Side-chain recognition between a nanobody and a Vibrio tetratricopeptide repeat protein

Target sequence: MDNVEFHLAKAVIHYLSEEYADAESIFEKLSSDGNLEGRYHLASMHILSLTSKSSVRKGIELYQSAAESGHVNSQVELGNIYYEDIYRRPNLKKAKHWFARSPHIMINI

Starting nanobody: QVQLVESGGGLVQAGDSLRLACAASGITFSKYLMGWFRQAPGKEREYIARISPKGDITYYADSVKGRYTISRDNAKNTAYLQMNSLKPEDTANYYCAAVSVDFGAINVGRYDYWGQGTQVTVSS

A model of the two together, with the target as the first chain:
Amino acid sequence: MDNVEFHLAKAVIHYLSEEYADAESIFEKLSSDGNLEGRYHLASMHILSLTSKSSVRKGIELYQSAAESGHVNSQVELGNIYYEDIYRRPNLKKAKHWFARSPHIMINI
Amino acid sequence: QVQLVESGGGLVQAGDSLRLACAASGITFSKYLMGWFRQAPGKEREYIARISPKGDITYYADSVKGRYTISRDNAKNTAYLQMNSLKPEDTANYYCAAVSVDFGAINVGRYDYWGQGTQVTVSS
């Protein structure tokens, strides 16, 4: 827990300094270790195209994995992506599925 | 107040080039990912291109790859879309959009701001 919190803080410092490759490396390690918050942030970096490794497909896959494990913000973002589909075709069935599973959503829907 | 204002649209012939600009105000432009979209009459809005906040990473839809180039000038708070080898099927209203890359931003799967659009018409 302390090590996870320390690594998250380091990644955020890199991110705020626009050192995106370094932030990405830390979030990748956290994600591979099963940390859902790290996976969520890594997915967001892929969607926002912040590094040369960024990929919308990978971002969606990471959100999917975290959302299936109950990570609420990942469920919301996956719903947003399928609802708006600014990166691919809309899929309202999938959007409704993920919004419905999020206990804290619907503020913006 | 945030404004995105597209310009550079018009009527051109097939094979011509056009350069669109998207002038931004009311945001810290270097903190935004910029995108271009288009919508032809009777069709869904189509993603075209996006560019990272620093301008070093770009993505293109297959329909325009090799013909369109997205760029940005952060000193002028402006994003650009260079469109070459235009075809009649490129006829559409073209929109720029912006999403914040600030840490902790939510709803990153949607763009925060949209322009009003600029019409491009390509006659054969």

The site combined nonpolar target residues, including Val12, Leu48, Leu50 and Ile86, with the acidic Glu18, Glu77 and Glu84. The binder's CDR3 loop lay along the target's helices, while CDR1, CDR2 and framework residues reached mainly the adjoining loops. Numbering is sequential along each chain, without an antibody numbering scheme.

All structures and binding effects were predicted by computer, and none was measured. Each design was made from the template, the best binder up to that point, and compared with it. Edits always refer to the binder.

1. Asp102Gly, Ala105Gln and Gly109Lys altered CDR3. Asp102 had grazed target Tyr15, Ala105 had grazed target Tyr40, and the Gly109 backbone had hydrogen-bonded to target Glu77. The combination was expected to hurt greatly. No reliable pose emerged. Lysine may have crowded a close backbone approach, but its effect was not isolated.

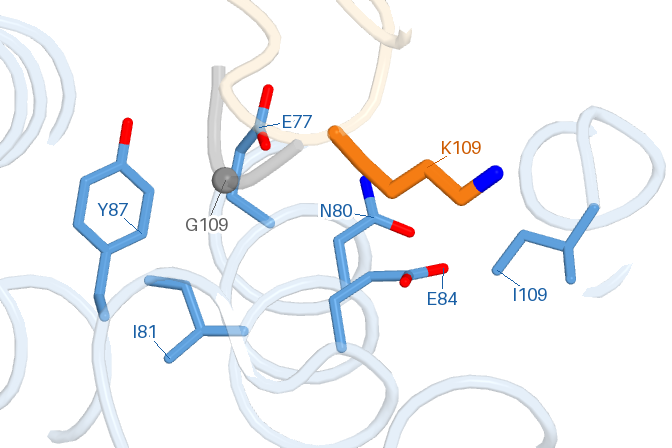
Gly109Lys near target Glu77, Asn80 and Glu84, with the old side chain gray, the new one orange and target residues blue. Here and below, any dashes link polar atoms that lie close in one sampled model; the discussion ignores those that don't recur across predictions.

2. Ile57Val shortened a CDR2 residue resting on target Ser49 and Thr51. In CDR3, Phe103Leu replaced a ring lying against target Val12, Tyr15 and His41, and Ile106Phe changed a residue skimming target Tyr40 and Glu77. This design underperformed in silico. All three residues kept their partners, so the contacts offered no clear explanation.

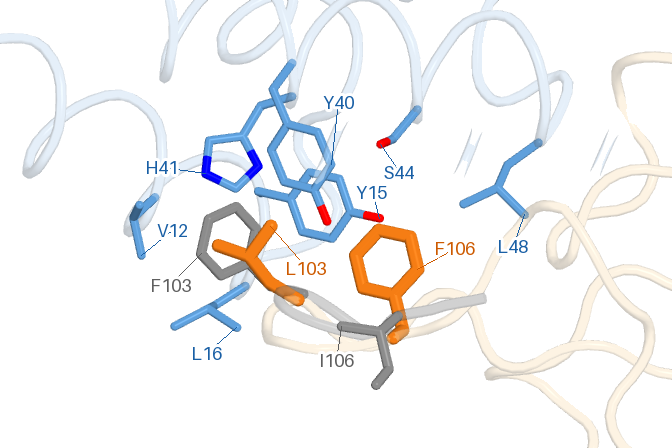
Phe103Leu and Ile106Phe with target Val12, Tyr15, Tyr40 and His41.

3. Tyr111Ile exchanged a CDR3 ring, packed against target Ile86, for a branched aliphatic group. The design outperformed the template in silico and replaced it. Ile111 only brushed Ile86, but binder Asn107 gained packing with target Asn80, and binder Val108 with target Ile47 and Glu77. Binder Val99, Gly109 and Arg110 lost contacts. The smaller residue may have let the loop settle differently.

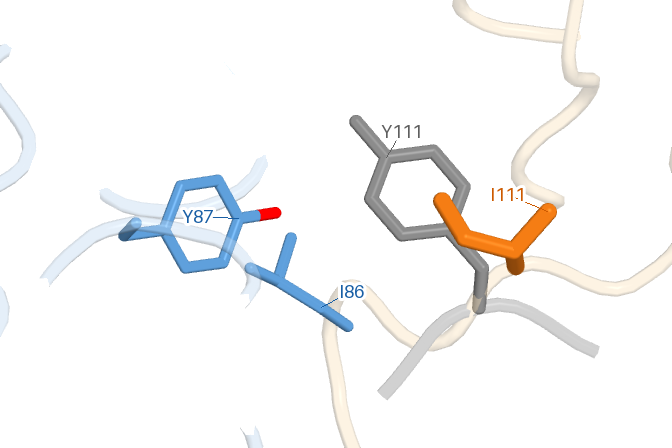
Tyr111Ile beside target Ile86 and Tyr87.

4. Lys31Asp and Leu33Tyr in CDR1 accompanied Ile57Leu. Lys31 had lightly touched target Glu18, Leu33 had rested on target Leu48, and Ile57 on target Thr51 and Ser52. The design underperformed badly in silico and could not be placed with confidence. Repulsion between Asp31 and target Glu18 was one plausible, untested cause.

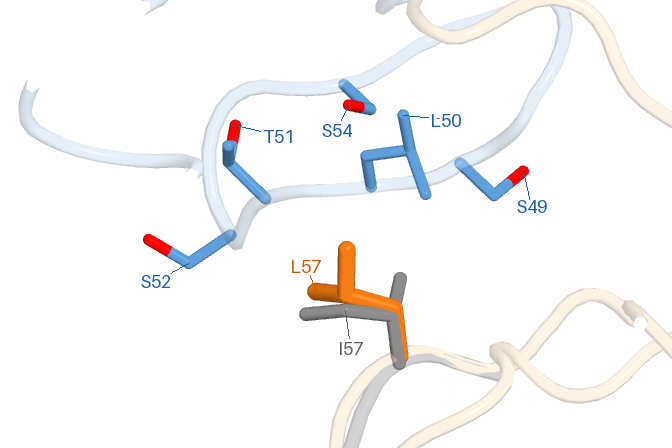
Ile57Leu overlaid on the template's pose, near target Thr51 and Ser52.

5. Asn107Lys lengthened and charged a residue that had packed against and hydrogen-bonded to target Asn80, while its backbone bonded to target Glu77. This single edit was expected to hurt severely. Lys107 made only glancing contact with Glu77, and binder Gly109 lost a backbone bond to target Tyr87. A positive charge near an acid apparently could not replace the short amide's fit.

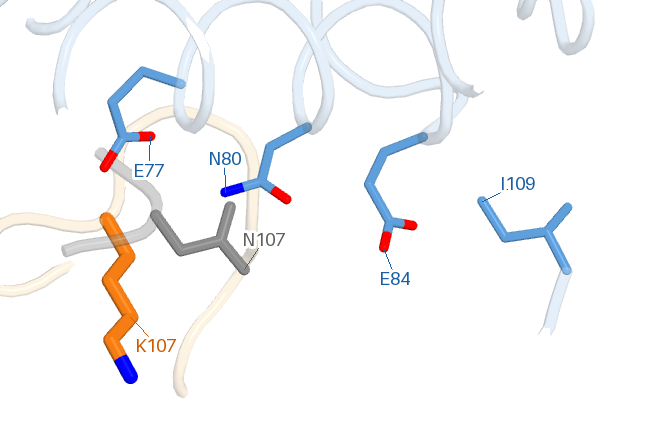
Asn107Lys with target Glu77, Asn80 and Glu84.

6. Arg50Phe and Lys54Ser in CDR2 were joined by Gly109Leu. Arg50 had hydrogen-bonded to target Ser49 and lain against target Tyr87. Lys54 had bonded to the backbone of target Glu18 and packed on that residue and Tyr20, while the Gly109 backbone had bonded to target Tyr87. In silico, the design underperformed by a wide margin, with no credible pose. Lost polar contacts or added bulk could have been responsible.

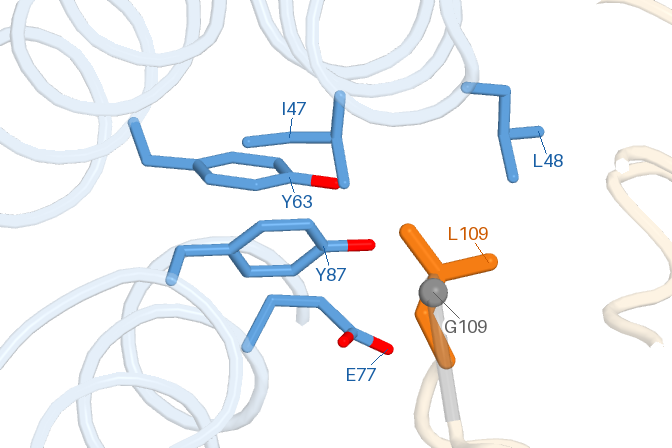
Gly109Leu overlaid on the template's pose, near target Leu48, Glu77 and Tyr87.

7. Ser100Arg, Phe103Thr and Arg110Asn all fell in CDR3. Ser100 had just reached target Leu48, and Arg110 target Ile86, whereas Phe103 had nestled among target Val12, Tyr15, Phe27 and His41. Together the edits were expected to hurt greatly. The pose became uncertain, perhaps because threonine was too small and polar for the ring's place, though the other edits may have contributed.

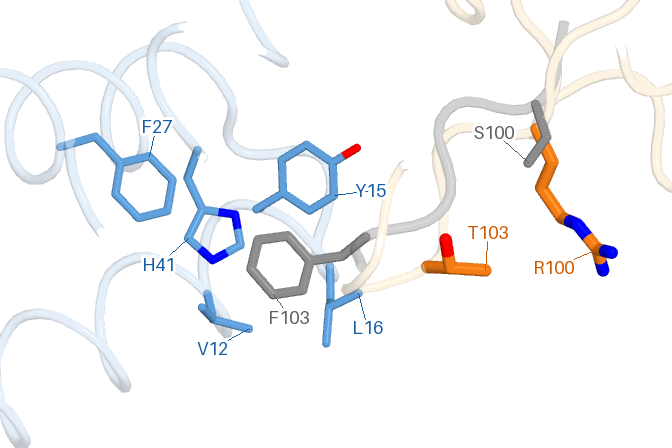
Phe103Thr and Ser100Arg, shown with target Val12, Tyr15, Phe27 and His41.

8. Ile57Glu put a charge at the contact with target Thr51 and Ser52, and Phe103Trp enlarged the ring beside target Tyr15. Val108Tyr replaced a residue packed among target Ser44, Ile47, Leu48 and Glu77, with a backbone bond to the last. The design underperformed heavily in silico. No dependable complex was modelled. Tyrosine may have overfilled the valine's space, but blame could not be assigned.

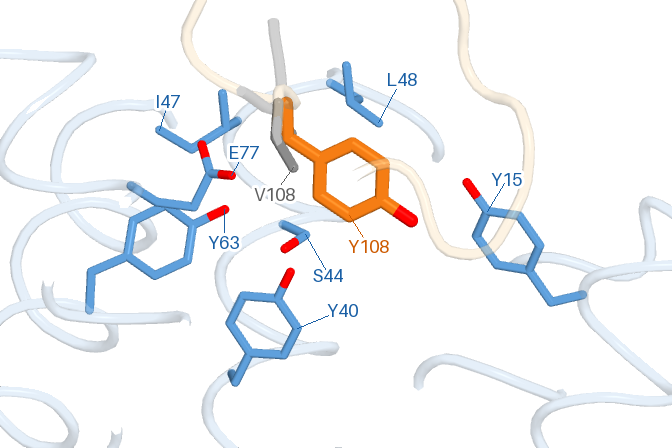
Val108Tyr among target Ser44, Ile47, Leu48 and Glu77.

9. Asn107Ser shortened the residue bonded to target Glu77 and Asn80. The edit was expected to hurt. Ser107 kept the backbone bond to Glu77 but lost contact with Asn80. Nearby contacts rearranged, and a new salt bridge between binder Glu44 and target Arg89 did not compensate. Serine probably lacked the amide's reach.

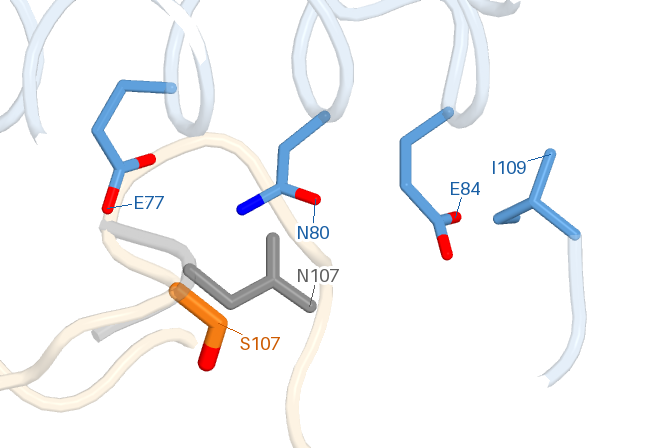
Asn107Ser with target Glu77 and Asn80.

10. Asp56Gly changed a CDR2 residue with no steady target partner. Asn107Leu removed the amide bonded to target Asn80, and Val108Leu enlarged the side chain against target Ile47 and Leu48. The design strongly underperformed in silico. The binder shifted: Leu107 lay on target Tyr40, and Leu108 made backbone bonds to target Glu77 and Asn80 but lost the valine's packing. Binder Pro53 and Lys54 also lost contacts, suggesting that the disturbance spread across the interface.

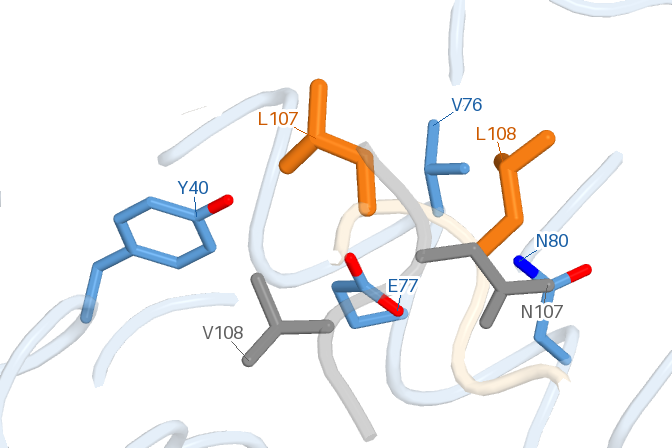
Val108Leu and Asn107Leu near target Tyr40, Glu77 and Asn80, with the template overlaid on this design's pose.

11. Phe103Trp, this time alone, enlarged the ring held by target Val12, Tyr15, Phe27 and His41. It was expected to hurt. Trp103 kept those partners and added target Leu16, while binder Gly109 lost its bond to target Tyr87. The larger ring may have nudged the loop, offsetting the extra packing.

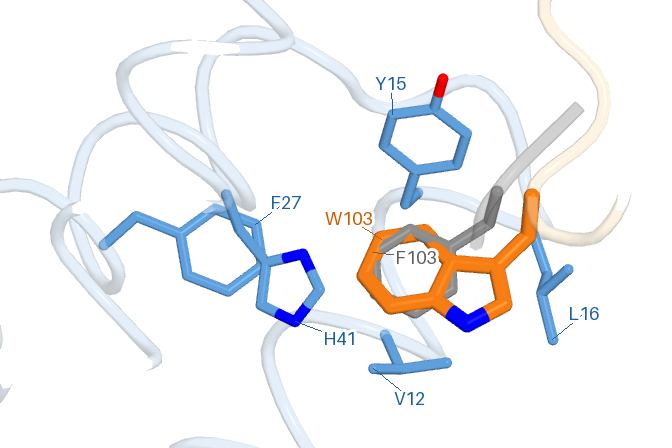
Phe103Trp among target Val12, Tyr15, Leu16, Phe27 and His41.

12. Asn107Leu and Val108Ile changed the pair whose backbones bonded to target Glu77, and Asp112Lys reversed a CDR3 charge with no regular target contact. The design fell far short, underperforming the template in silico. In a displaced pose, Leu107 met target Tyr87 and Ile108 met target Asn80, and neither bonded to Glu77. This again suggested that the original pair helped position the loop.

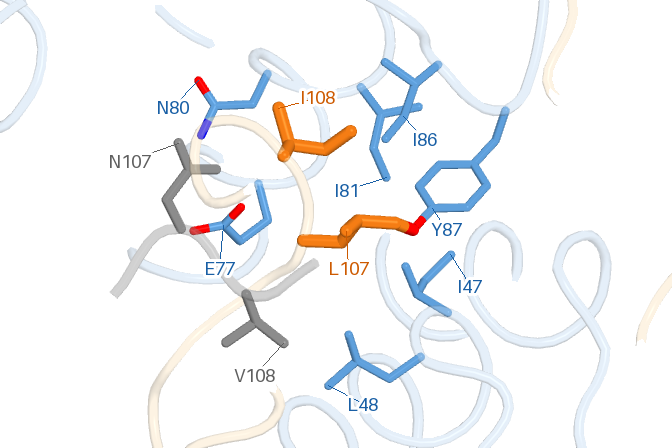
Val108Ile and Asn107Leu near target Glu77, Asn80 and Tyr87, with the template overlaid on this design's pose.

13. Phe103Asp substituted a small acid for the ring among target Val12, Tyr15, Phe27 and His41. The edit was expected to hurt severely, and no trustworthy pose remained. Aspartate probably gave up the ring's packing while requiring a charge to shed water in a largely nonpolar hollow.

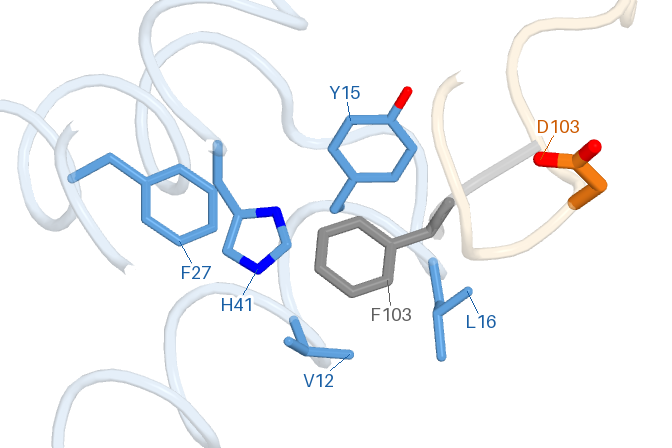
Phe103Asp overlaid on the template's pose, near target Val12, Tyr15, Phe27 and His41.

14. Leu33Arg, Ile57Leu and Ser100Tyr spanned all three CDRs. Leu33 had packed against target Leu48, which Ser100 only grazed, and Ile57 had rested on target Thr51 and Ser52. The combination was expected to help and became the template. Arg33 hydrogen-bonded to target Tyr87 and the backbone of target Ile47, while Leu57 and Tyr100 kept their predecessors' contacts. Binder Phe103 traded target Phe27 for Leu16, and binder Gly109 regained its bond to target Glu77. Arginine's long polar reach offered a plausible reason, although no edit was tested alone.

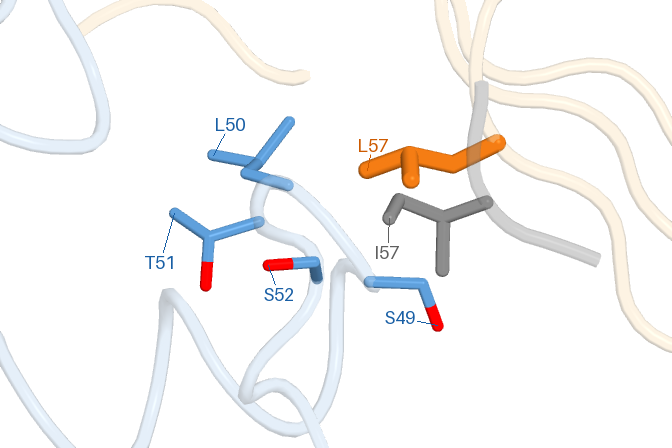
Ile57Leu beside target Ser49, Leu50, Thr51 and Ser52.

15. Lys31Arg changed the residue salt-bridged to target Glu18, Leu57Ile restored isoleucine against target Thr51 and Ser52, and Gly109Leu added bulk where the backbone bonded to target Glu77. The design underperformed sharply in silico and lacked a convincing pose. The first two edits were conservative, so suspicion fell, without proof, on the loss of glycine.

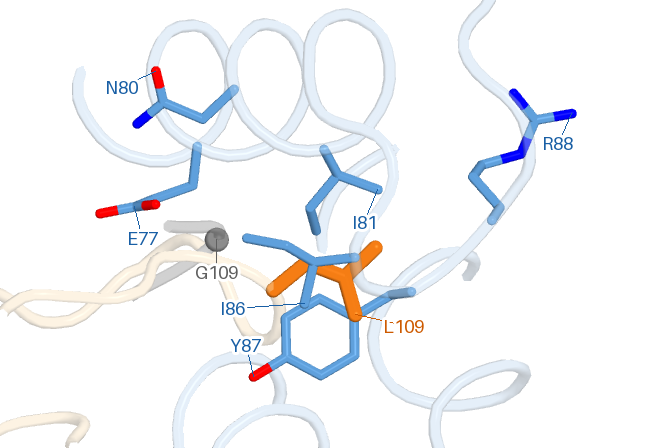
Gly109Leu overlaid on the template's pose, near target Glu77, Asn80 and Tyr87.

16. Ser52Gly trimmed a CDR2 residue brushing target Ser49. Val101Phe enlarged a CDR3 residue packed on target Leu48 and Leu50 and backbone-bonded to target Tyr15, while Phe103Gln replaced the ring against target Val12, Tyr15, Leu16 and His41. These edits were expected to hurt greatly. The binder's placement became unreliable, possibly through crowding at 101, lost nonpolar packing at 103, or both.

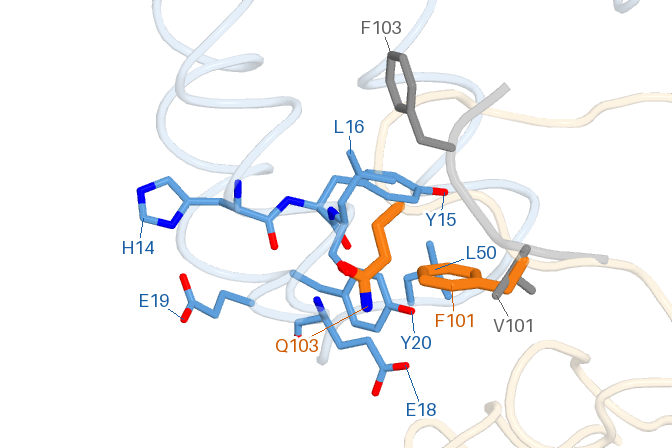
Phe103Gln and Val101Phe overlaid on the template's pose, near target Tyr15, Leu16 and Leu50.

17. Asp102Leu made a CDR3 residue nonpolar where it had only skimmed target Tyr15 and Leu16. The design underperformed drastically in silico, yielding no reliable pose. Such sparse contacts did not explain the result, though aspartate may have supported the loop's shape.

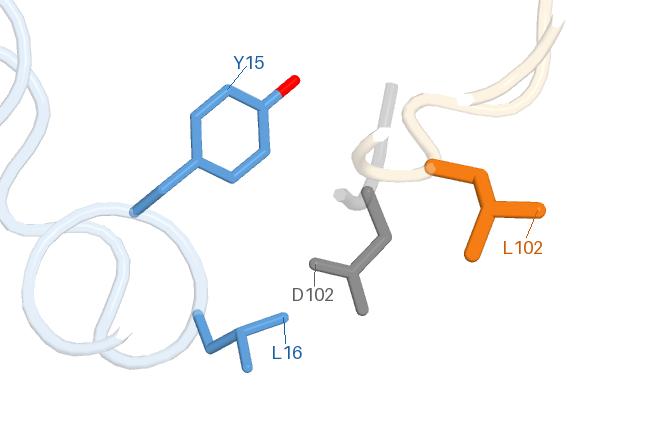
Asp102Leu beside target Tyr15 and Leu16.

Design 14 was the best overall, carrying Leu33Arg, Ile57Leu, Ser100Tyr and Tyr111Ile. It far outperformed the starting nanobody in silico, and its interface was predicted with confidence.

Final nanobody: QVQLVESGGGLVQAGDSLRLACAASGITFSKYRMGWFRQAPGKEREYIARISPKGDLTYYADSVKGRYTISRDNAKNTAYLQMNSLKPEDTANYYCAAVYVDFGAINVGRIDYWGQGTQVTVSS

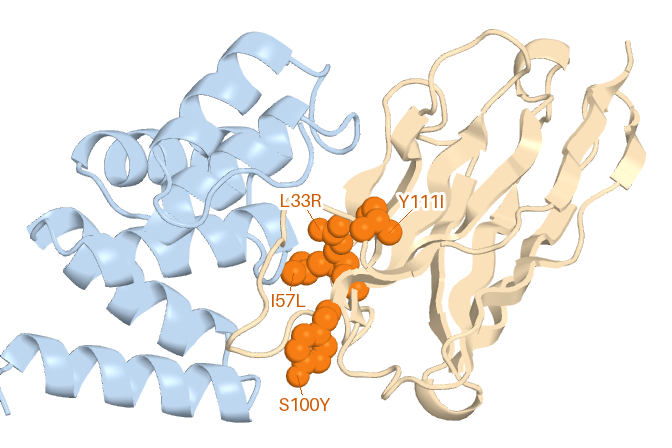
The final complex, with the target pale blue, the binder pale orange and side chains that differ from the start as orange spheres.

For this target, the predictions favored a closely fitted CDR3. Single edits supported phenylalanine at binder position 103, against target Val12, Tyr15, Leu16 and His41, and asparagine at 107, bonded to target Asn80. They also favored aspartate at 102, and isoleucine over tyrosine at 111, beside target Ile86. Combined edits suggested, less directly, keeping compact valines at 101 and 108 around target Leu48 and glycine at 109 near target Glu77.

Around this core, the preferred model placed binder Arg33 by target Ile47 and Tyr87, Arg50 by target Ser49, and Leu57 on target Thr51 and Ser52. Binder Phe37 and Tyr47 covered target Ile86, while binder Lys31, Arg45 and Arg110 paired with target Glu18, Asp85 and Glu84, respectively. The predictions argued against an acid or a larger ring at 103, lysine or serine at 107, leucine at 102 and, more tentatively, added bulk at 101, 108 or 109.